Side-chain chemistry at the interface between a minibinder and IroE

A binder at this site on IroE, a salmochelin siderophore protein from Enterobacterales, faces a mixed surface. Aromatic and aliphatic side chains lie among serines, histidines and arginines, so covering the nonpolar patches risks stripping water from polar groups that then need new partners. All structures and outcomes described here are computed predictions, not measurements.

Target sequence: MVGFYRKAVVILLLMLVNSPSAFSRPDMTPLGPSIADQGSSFYRFKTYKVESADTQRHYKIWVAVPNKPAPAQGYPILYLLDGNSSLSRLNESQLQGISQKNPAVLVFVGYDTPLPFDLKARSFDYTPIKRDASEGSSMLGRGRIGGGSTIFRSLLEQKIIPQSEAALPINQAQRSLWGHSFGGLFVLDTYLHSTRFSHYFSASPSLGQGFQFLVDDIQAQTKNPATLKLMVGSSQPARAGVAPAIDLSLRVAQWQKQGLGISVVNYPGLSHGAMFGASLQDTLKDVSQ

Starting binder: RRFFDDDDFDDALDELDDADNPFDLFFQLEFFFLNFFDGDGDDGDRARYRRRFARRYQRMSPAKQAAVRAFLRAYDYDDILAELR

Computed backbone of the complex, before any changes:
């Protein structure tokens, strides 16, 4: 019996004690109450619904406003993709922590469902048309349709941003966007095509086959006043030493030499999935400084 | 050029084992299936990856197996779901 087996048994026992029901709730079960339902001493919450122009996708938006008064220039503001799930990860201790400095207004851009994700709508909304697609939409496999990012970005810019910011003292020079996985792709695509955000946070973007062109398009830029933070996990630094994250880090160095405000933050040992919570927490802190 | 190789597949498979909550597992499964099962890749490679996934699945806890099956059902992977039974 090797010491590796003993460590694995200890890890398993700790998981059972600390989170005994963690896997009795598959991702396809309704979310329980969030901090928006329970209330907070540091934030107040408003919600509204919106639908896509073709009425096929239905959104629920939560706007969390700090109880702390706005600065003279207005609140910084952060838009969070996968809003159902990102809101569900928020707790009172995190809201207390960011409220001690310069708390941002938080806008959770979600779907009108009690589930953590609208799987088909998010796949459509968060992915650009693949470069080799000739018909204006992209197949993602198993009949899923992508390529809706331009349409979703228009909804975000023309409806969600104005309605979320209405009657709030917002510092529009401090508008941030965060997304993970497919949401990370949307952040990159929006960094290339929008002027509405000043700070972009792309966590573990799903660059796989067909989306590598976004990296090349960033390379082709000569200037962009916005900042982009690439937040990447890697199970490979401890195991293989070679990963797509290494190639992305080399690209970032080139972009910095071009004068682009792009940085990479590596999270050694964090899986693609684990990057959701880690990057969310760090982004909340970053924008609320 | 292919973005991911067999070593990347093994690493992704290990990350499924290491996932310790439903949200992390969902994103691991989404990433895993997008990159190794859903592309225009070789059918032989996909069949090999399906067998390796099925073998690893048998070692997962009952709770994780249930979450995997819920994901497969939700994303129309009924063919893979049938192979796990």

The starting design meets the site mainly through helix 2, whose phenylalanines lie against the target while binder E30 pairs with target R122. Elsewhere, binder D11, D38 and D79 form salt bridges with target R239, R144 and R142, respectively. Each mutant is made from the running best and compared with it, and edits always refer to the binder.

1. L34→Q puts an amide in place of a helix 2 leucine that rests on target F182. The mutant shows essentially unchanged predicted binding and is set aside. Glutamine still lies against that ring, so its methylene groups probably stand in for leucine.

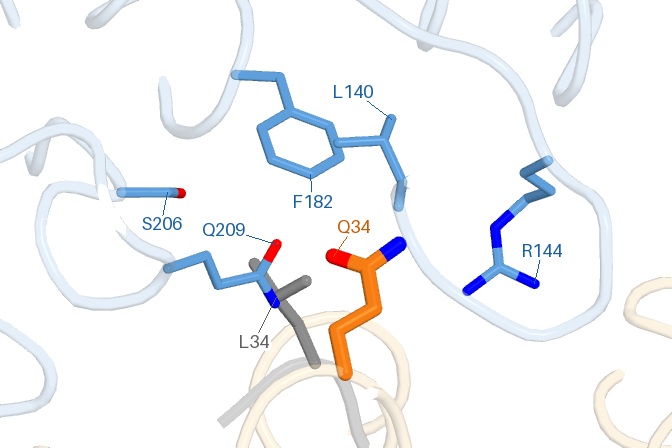
L34→Q near target F182 and Q209, with the old side chain in gray, the new one in orange and target residues in blue. Here and below, any dashes link polar atoms that lie close in one sampled model; the text goes by what most predictions agree on, which may be fewer bonds.

2. R1→E reverses the charge of the first residue, which has no stable target contact. The prediction suggests similar binding, and R1 stays. The pose shifts, but glutamate finds no lasting partner either, which may explain the indifference.

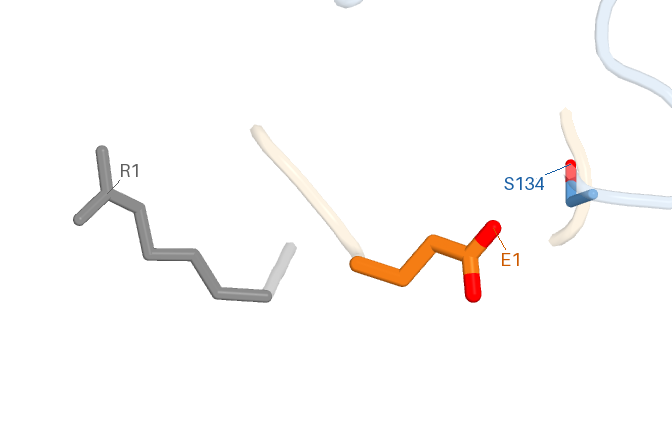
R1→E and target S134, with the old binder laid onto the new pose.

3. Q28→R replaces a helix 2 glutamine that hydrogen-bonds to target S271. Modelled affinity holds near that of the running best, and the edit is not kept. Arginine only grazes the serine, while binder F31 gains target G241, so the bond appears dispensable or compensated.

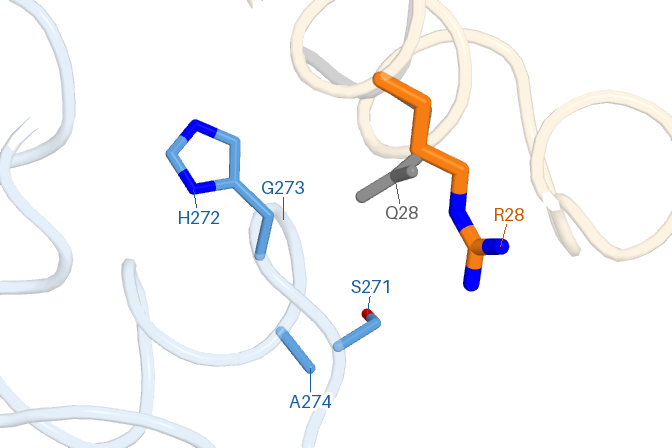
Q28→R near target S271, H272 and G273.

4. N21→Q, F23→Y and F27→R come together. Loop residue N21 brushes target F23; on helix 2, binder F23 lies against target S85, R89 and F117, and binder F27 against target F117, H180, S181, G273 and F276. The predicted outcome is a large loss of affinity, and the mutant is discarded. It cannot be placed reliably on the target. Burying a charge at position 27 is a plausible cause, though the edits are not separated.

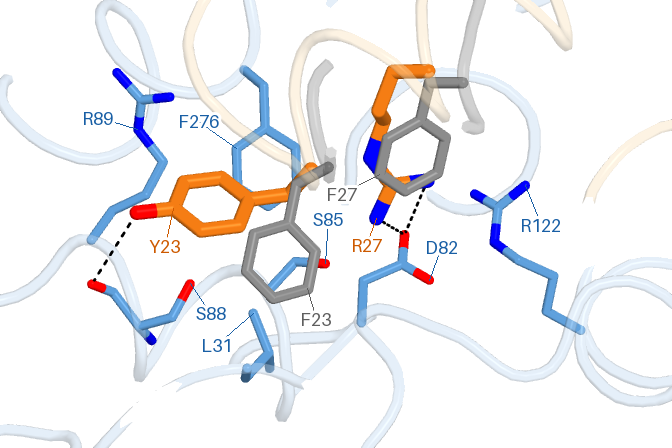
F27→R and F23→Y with target D82, S85, R89 and F276.

5. E15→F alters a helix 1 residue that skims target S235 and S271, and A63→G removes a helix 4 methyl group from against target F23. The mutant shows about the same computed binding and is not retained. The new ring meets target Q236 and P237, while glycine keeps only faint contact, so gains and losses may cancel.

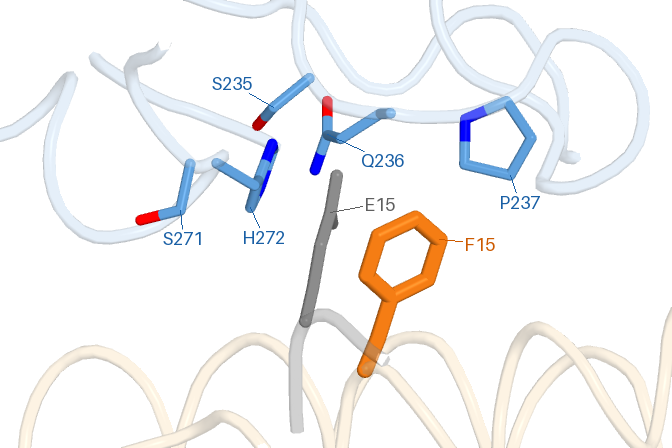
E15→F near target S235, Q236 and P237.

6. A12→Y enlarges a helix 1 residue with no stable contact, and F26→I replaces a helix 2 ring touching target D27, F117 and L119. The prediction suggests better binding, and both edits are carried forward. Tyrosine remains unengaged, whereas isoleucine exchanges target D27, including a backbone hydrogen bond, for target M28 as the pose shifts. A compact branched side chain may suit this nonpolar patch, although neither edit is tested alone.

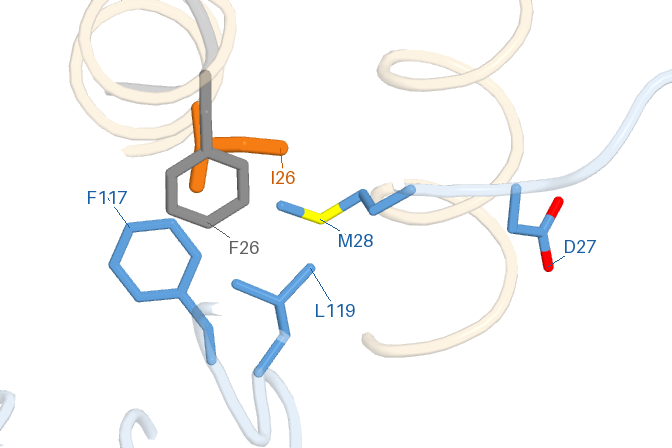
F26→I among target D27, M28, F117 and L119.

7. D24→H replaces a helix 2 aspartate lying against target G273. Predicted affinity improves over the running best, and the edit is kept. Histidine retains that contact, adds target A274 and hydrogen-bonds to target S271, while binder F27 gains target D82 and S85. A largely neutral ring is probably cheaper to bury here than a carboxylate, yet can still satisfy polar neighbours.

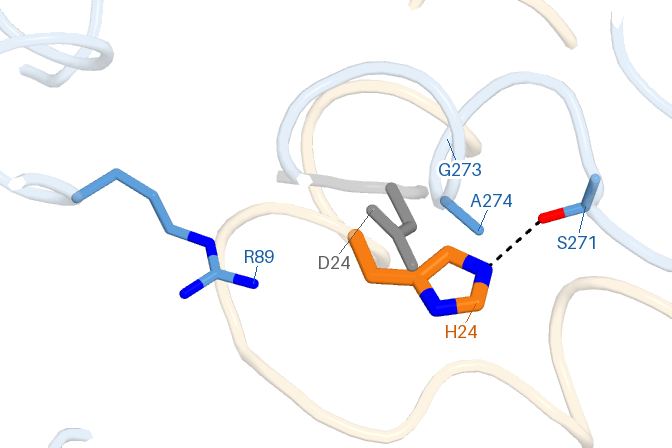
D24→H near target S271, G273 and A274.

8. N21→H changes the loop residue before helix 2, which lightly touches target F23 and R89. The predicted outcome is a loss of affinity, so N21 stays. Histidine settles against target R89, but the pose shifts and binder H24 and Q28 lose their hydrogen bonds to target S271. The new contacts may not repay that disturbance.

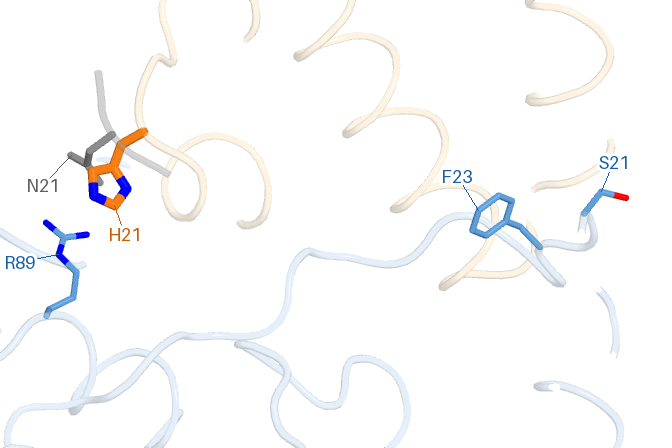
N21→H near target F23 and R89.

9. F3→L changes a loop residue resting on target G208, and P22→K replaces the proline opening helix 2, which contacts target F23 and M28. The mutant shows little change in predicted binding and is set aside. Leucine keeps its contact, while lysine only brushes target M28 and L31. New helix 1 contacts with target P237 and A240 may offset the loss.

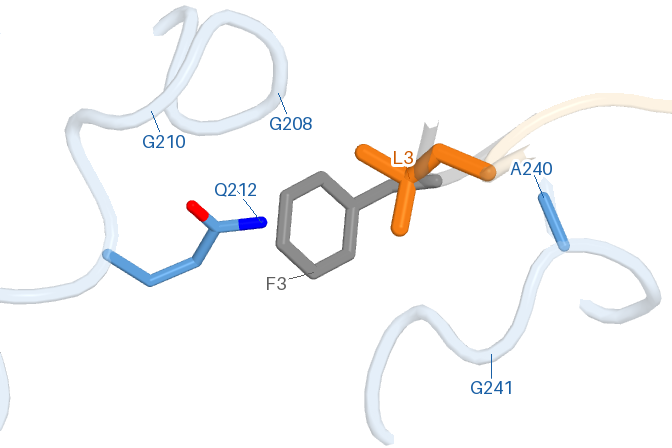
F3→L near target G208 and Q212.

10. L34→Q returns in a background where the leucine touches target F182 and Q209. The prediction suggests better binding, and the edit is adopted. Glutamine stays on the aromatic ring and forms a backbone hydrogen bond with target Q209. That bond is absent in the first mutant, so the intervening edits may have brought the partners within reach.

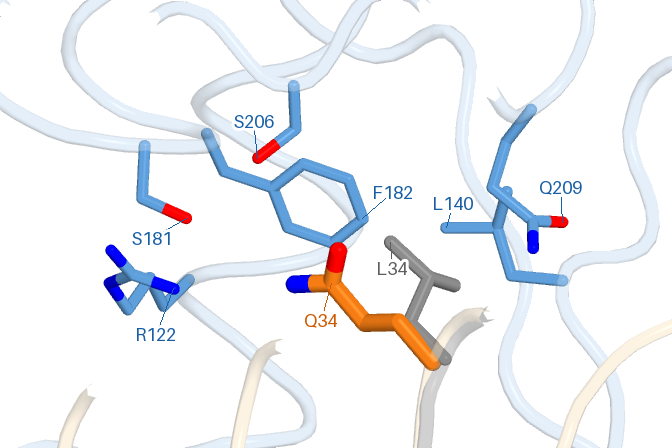
L34→Q among target F182, S206 and Q209.

11. N21→H is combined with R73→A and A74→R on helix 4. Binder N21 grazes target A22 and F23, binder R73 has no stable partner, and binder A74 sits against target T29 and L115. Modelled affinity falls far below the running best, and the edits are dropped. Histidine meets target R89, alanine makes a backbone hydrogen bond with target R25, and arginine pairs with target D27. However, binder P22 and F23 leave target M28, suggesting that the new polar contacts come at the expense of helix 2 packing.

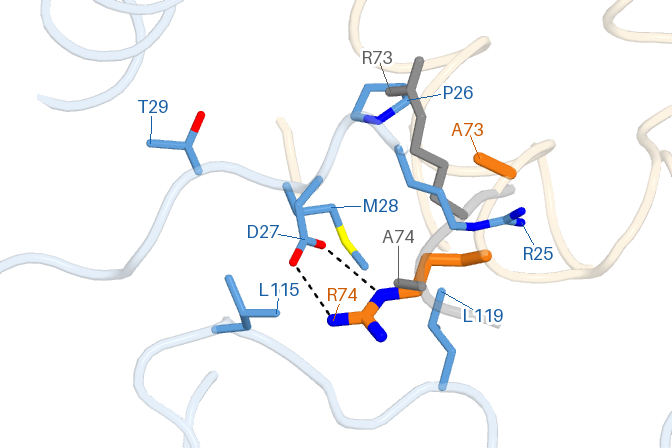
A74→R and R73→A near target R25, D27, T29 and L115.

12. A19→E places a charge at a loop position in faint contact with target F23. A large loss of affinity is predicted, and alanine stays. Glutamate merely skims target S271, and in the shifted pose binder P22 and F23 again lose target M28. The larger, charged residue may unseat the start of helix 2.

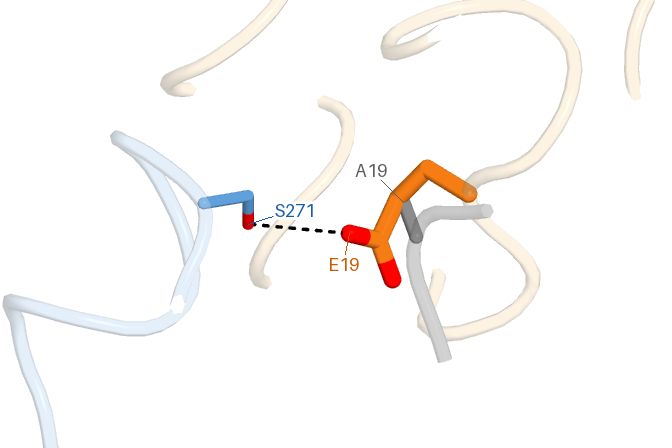
A19→E near target S271.

13. D5→S changes a loop aspartate that brushes target R239, and Q34→N shortens the residue engaging target F182 and Q209. The mutant shows greatly reduced predicted binding and is discarded. Serine has no lasting contact, while asparagine keeps target F182 but bonds to target R144 instead of Q209. Either the shorter reach or the lost negative charge could be responsible.

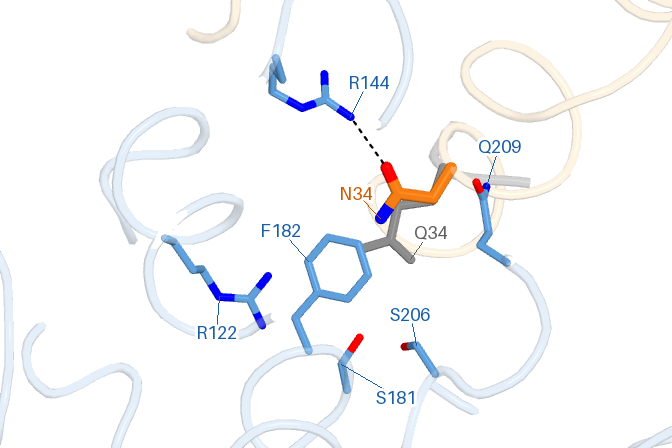
Q34→N among target R144, F182 and Q209.

14. I26→L and F31→V alter helix 2 residues that rest on target P116 and H272, respectively. The prediction suggests much poorer binding, and neither is kept. Leucine moves to target M28 and F117, valine still meets target H272, and the shifted binder loses contacts at positions 3, 15 and 22. Side-chain shape probably matters beyond hydrophobicity, though either edit could carry the cost.

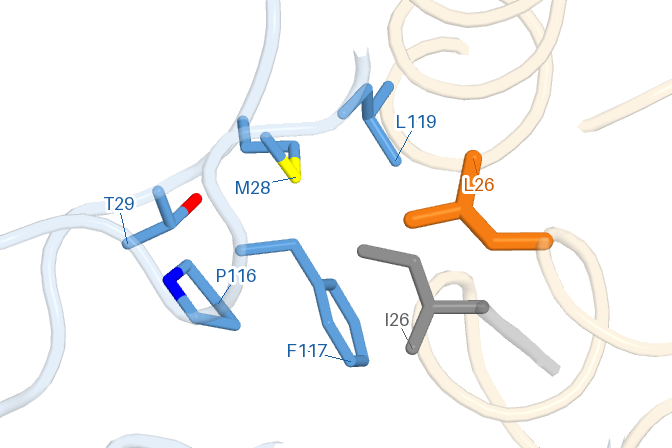
I26→L near target M28, P116 and F117.

15. E15→D, N21→H and F23→I are made together. Binder E15 hydrogen-bonds to target S235 and touches target S271, binder N21 grazes target A22 and F23, and binder F23 contacts target M28, S85, S88, R89 and F276. Predicted affinity rises above the running best, and all three edits are kept. Aspartate preserves its contacts, and isoleucine trades target S88 for P116. Binder H21 and H24 both hydrogen-bond to target R89, with the latter also exchanging target S271 for the backbone of target G277. Since N21→H alone was unfavorable earlier, the smaller residue at 23 may make room for this network, but no single edit can be credited.

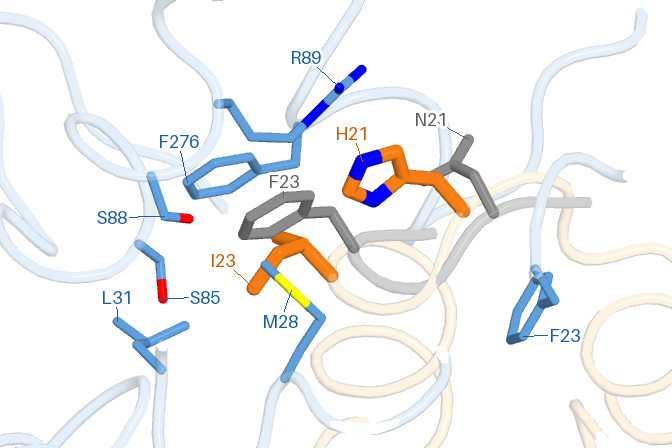
F23→I and N21→H near target M28, S85, R89 and F276.

16. F27→V shrinks the helix 2 residue surrounded by target D82, S85, F117, H180 and F276. The predicted outcome is a large loss of affinity, so phenylalanine stays. Valine reaches only target F117, H180 and G273, and the shifted pose breaks the salt bridges from binder D8 and D11 to target R239. The ring probably both fills this pocket and orients the binder.

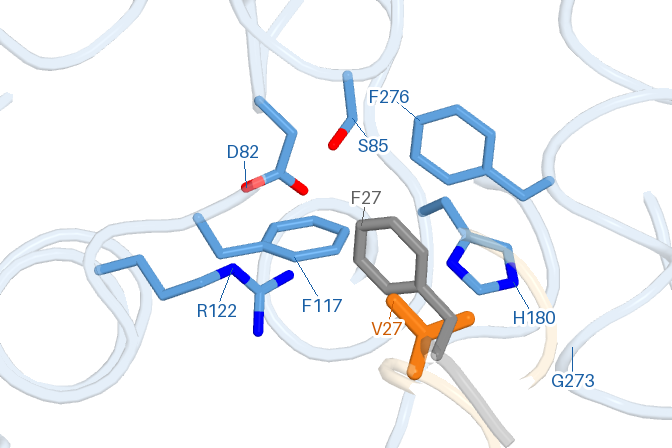
F27→V among target D82, F117, H180 and F276.

17. F4→Y changes a loop residue without stable contact, and D11→G removes a helix 1 side chain that touches target Q236 and pairs with target R239. The mutant shows roughly unchanged predicted binding and is not adopted. Tyrosine only brushes target G208, and glycine target Q236. Binder D5 and D8 also pair with that arginine in the running best, which may make this bridge redundant.

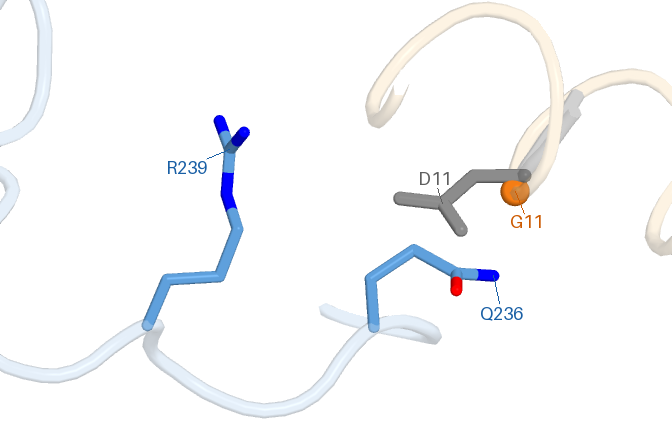
D11→G near target Q236 and R239.

The overall best is mutant 15, which carries A12→Y, E15→D, N21→H, F23→I, D24→H, F26→I and L34→Q. Its interface is modelled with confidence, and its predicted binding is far better than that of the starting design.

Final binder: RRFFDDDDFDDYLDDLDDADHPIHLIFQLEFFFQNFFDGDGDDGDRARYRRRFARRYQRMSPAKQAAVRAFLRAYDYDDILAELR

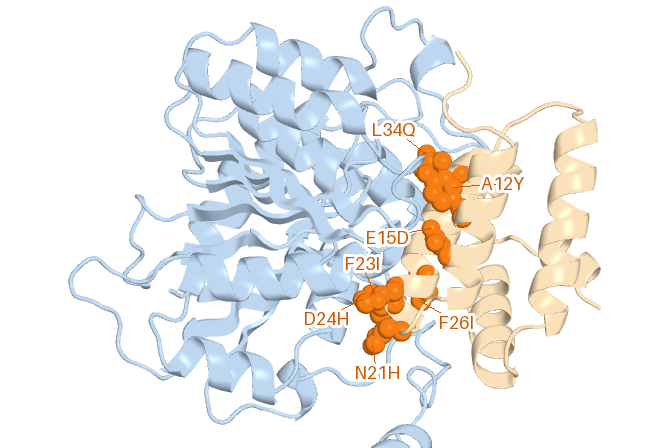
The final complex, with the target in pale blue, the binder in pale orange and side chains that differ from the start as orange spheres.

The predictions favor an interface carried by binder helix 2, with a large aromatic residue at 27 in the pocket lined by target F117, H180 and F276. Isoleucines at 23 and 26 and phenylalanine at 31 flank it, though their support comes from combined edits. Polar neighbours are best met by neutral hydrogen-bonding residues: histidine at 24 near target R89 and G277, glutamine at 34 beside target F182 and Q209, and histidine at 21, favored only alongside binder I23 and D15. Acidic residues face target R122, R142, R144 and R239, although the bridge from binder D11 appears expendable. The predictions argue against a small side chain at 27, glutamate at 19 and, less certainly, arginine at 27 or 74 or a shorter amide at 34. More generally, they disfavor new contacts gained by pulling the start of helix 2 away from target M28.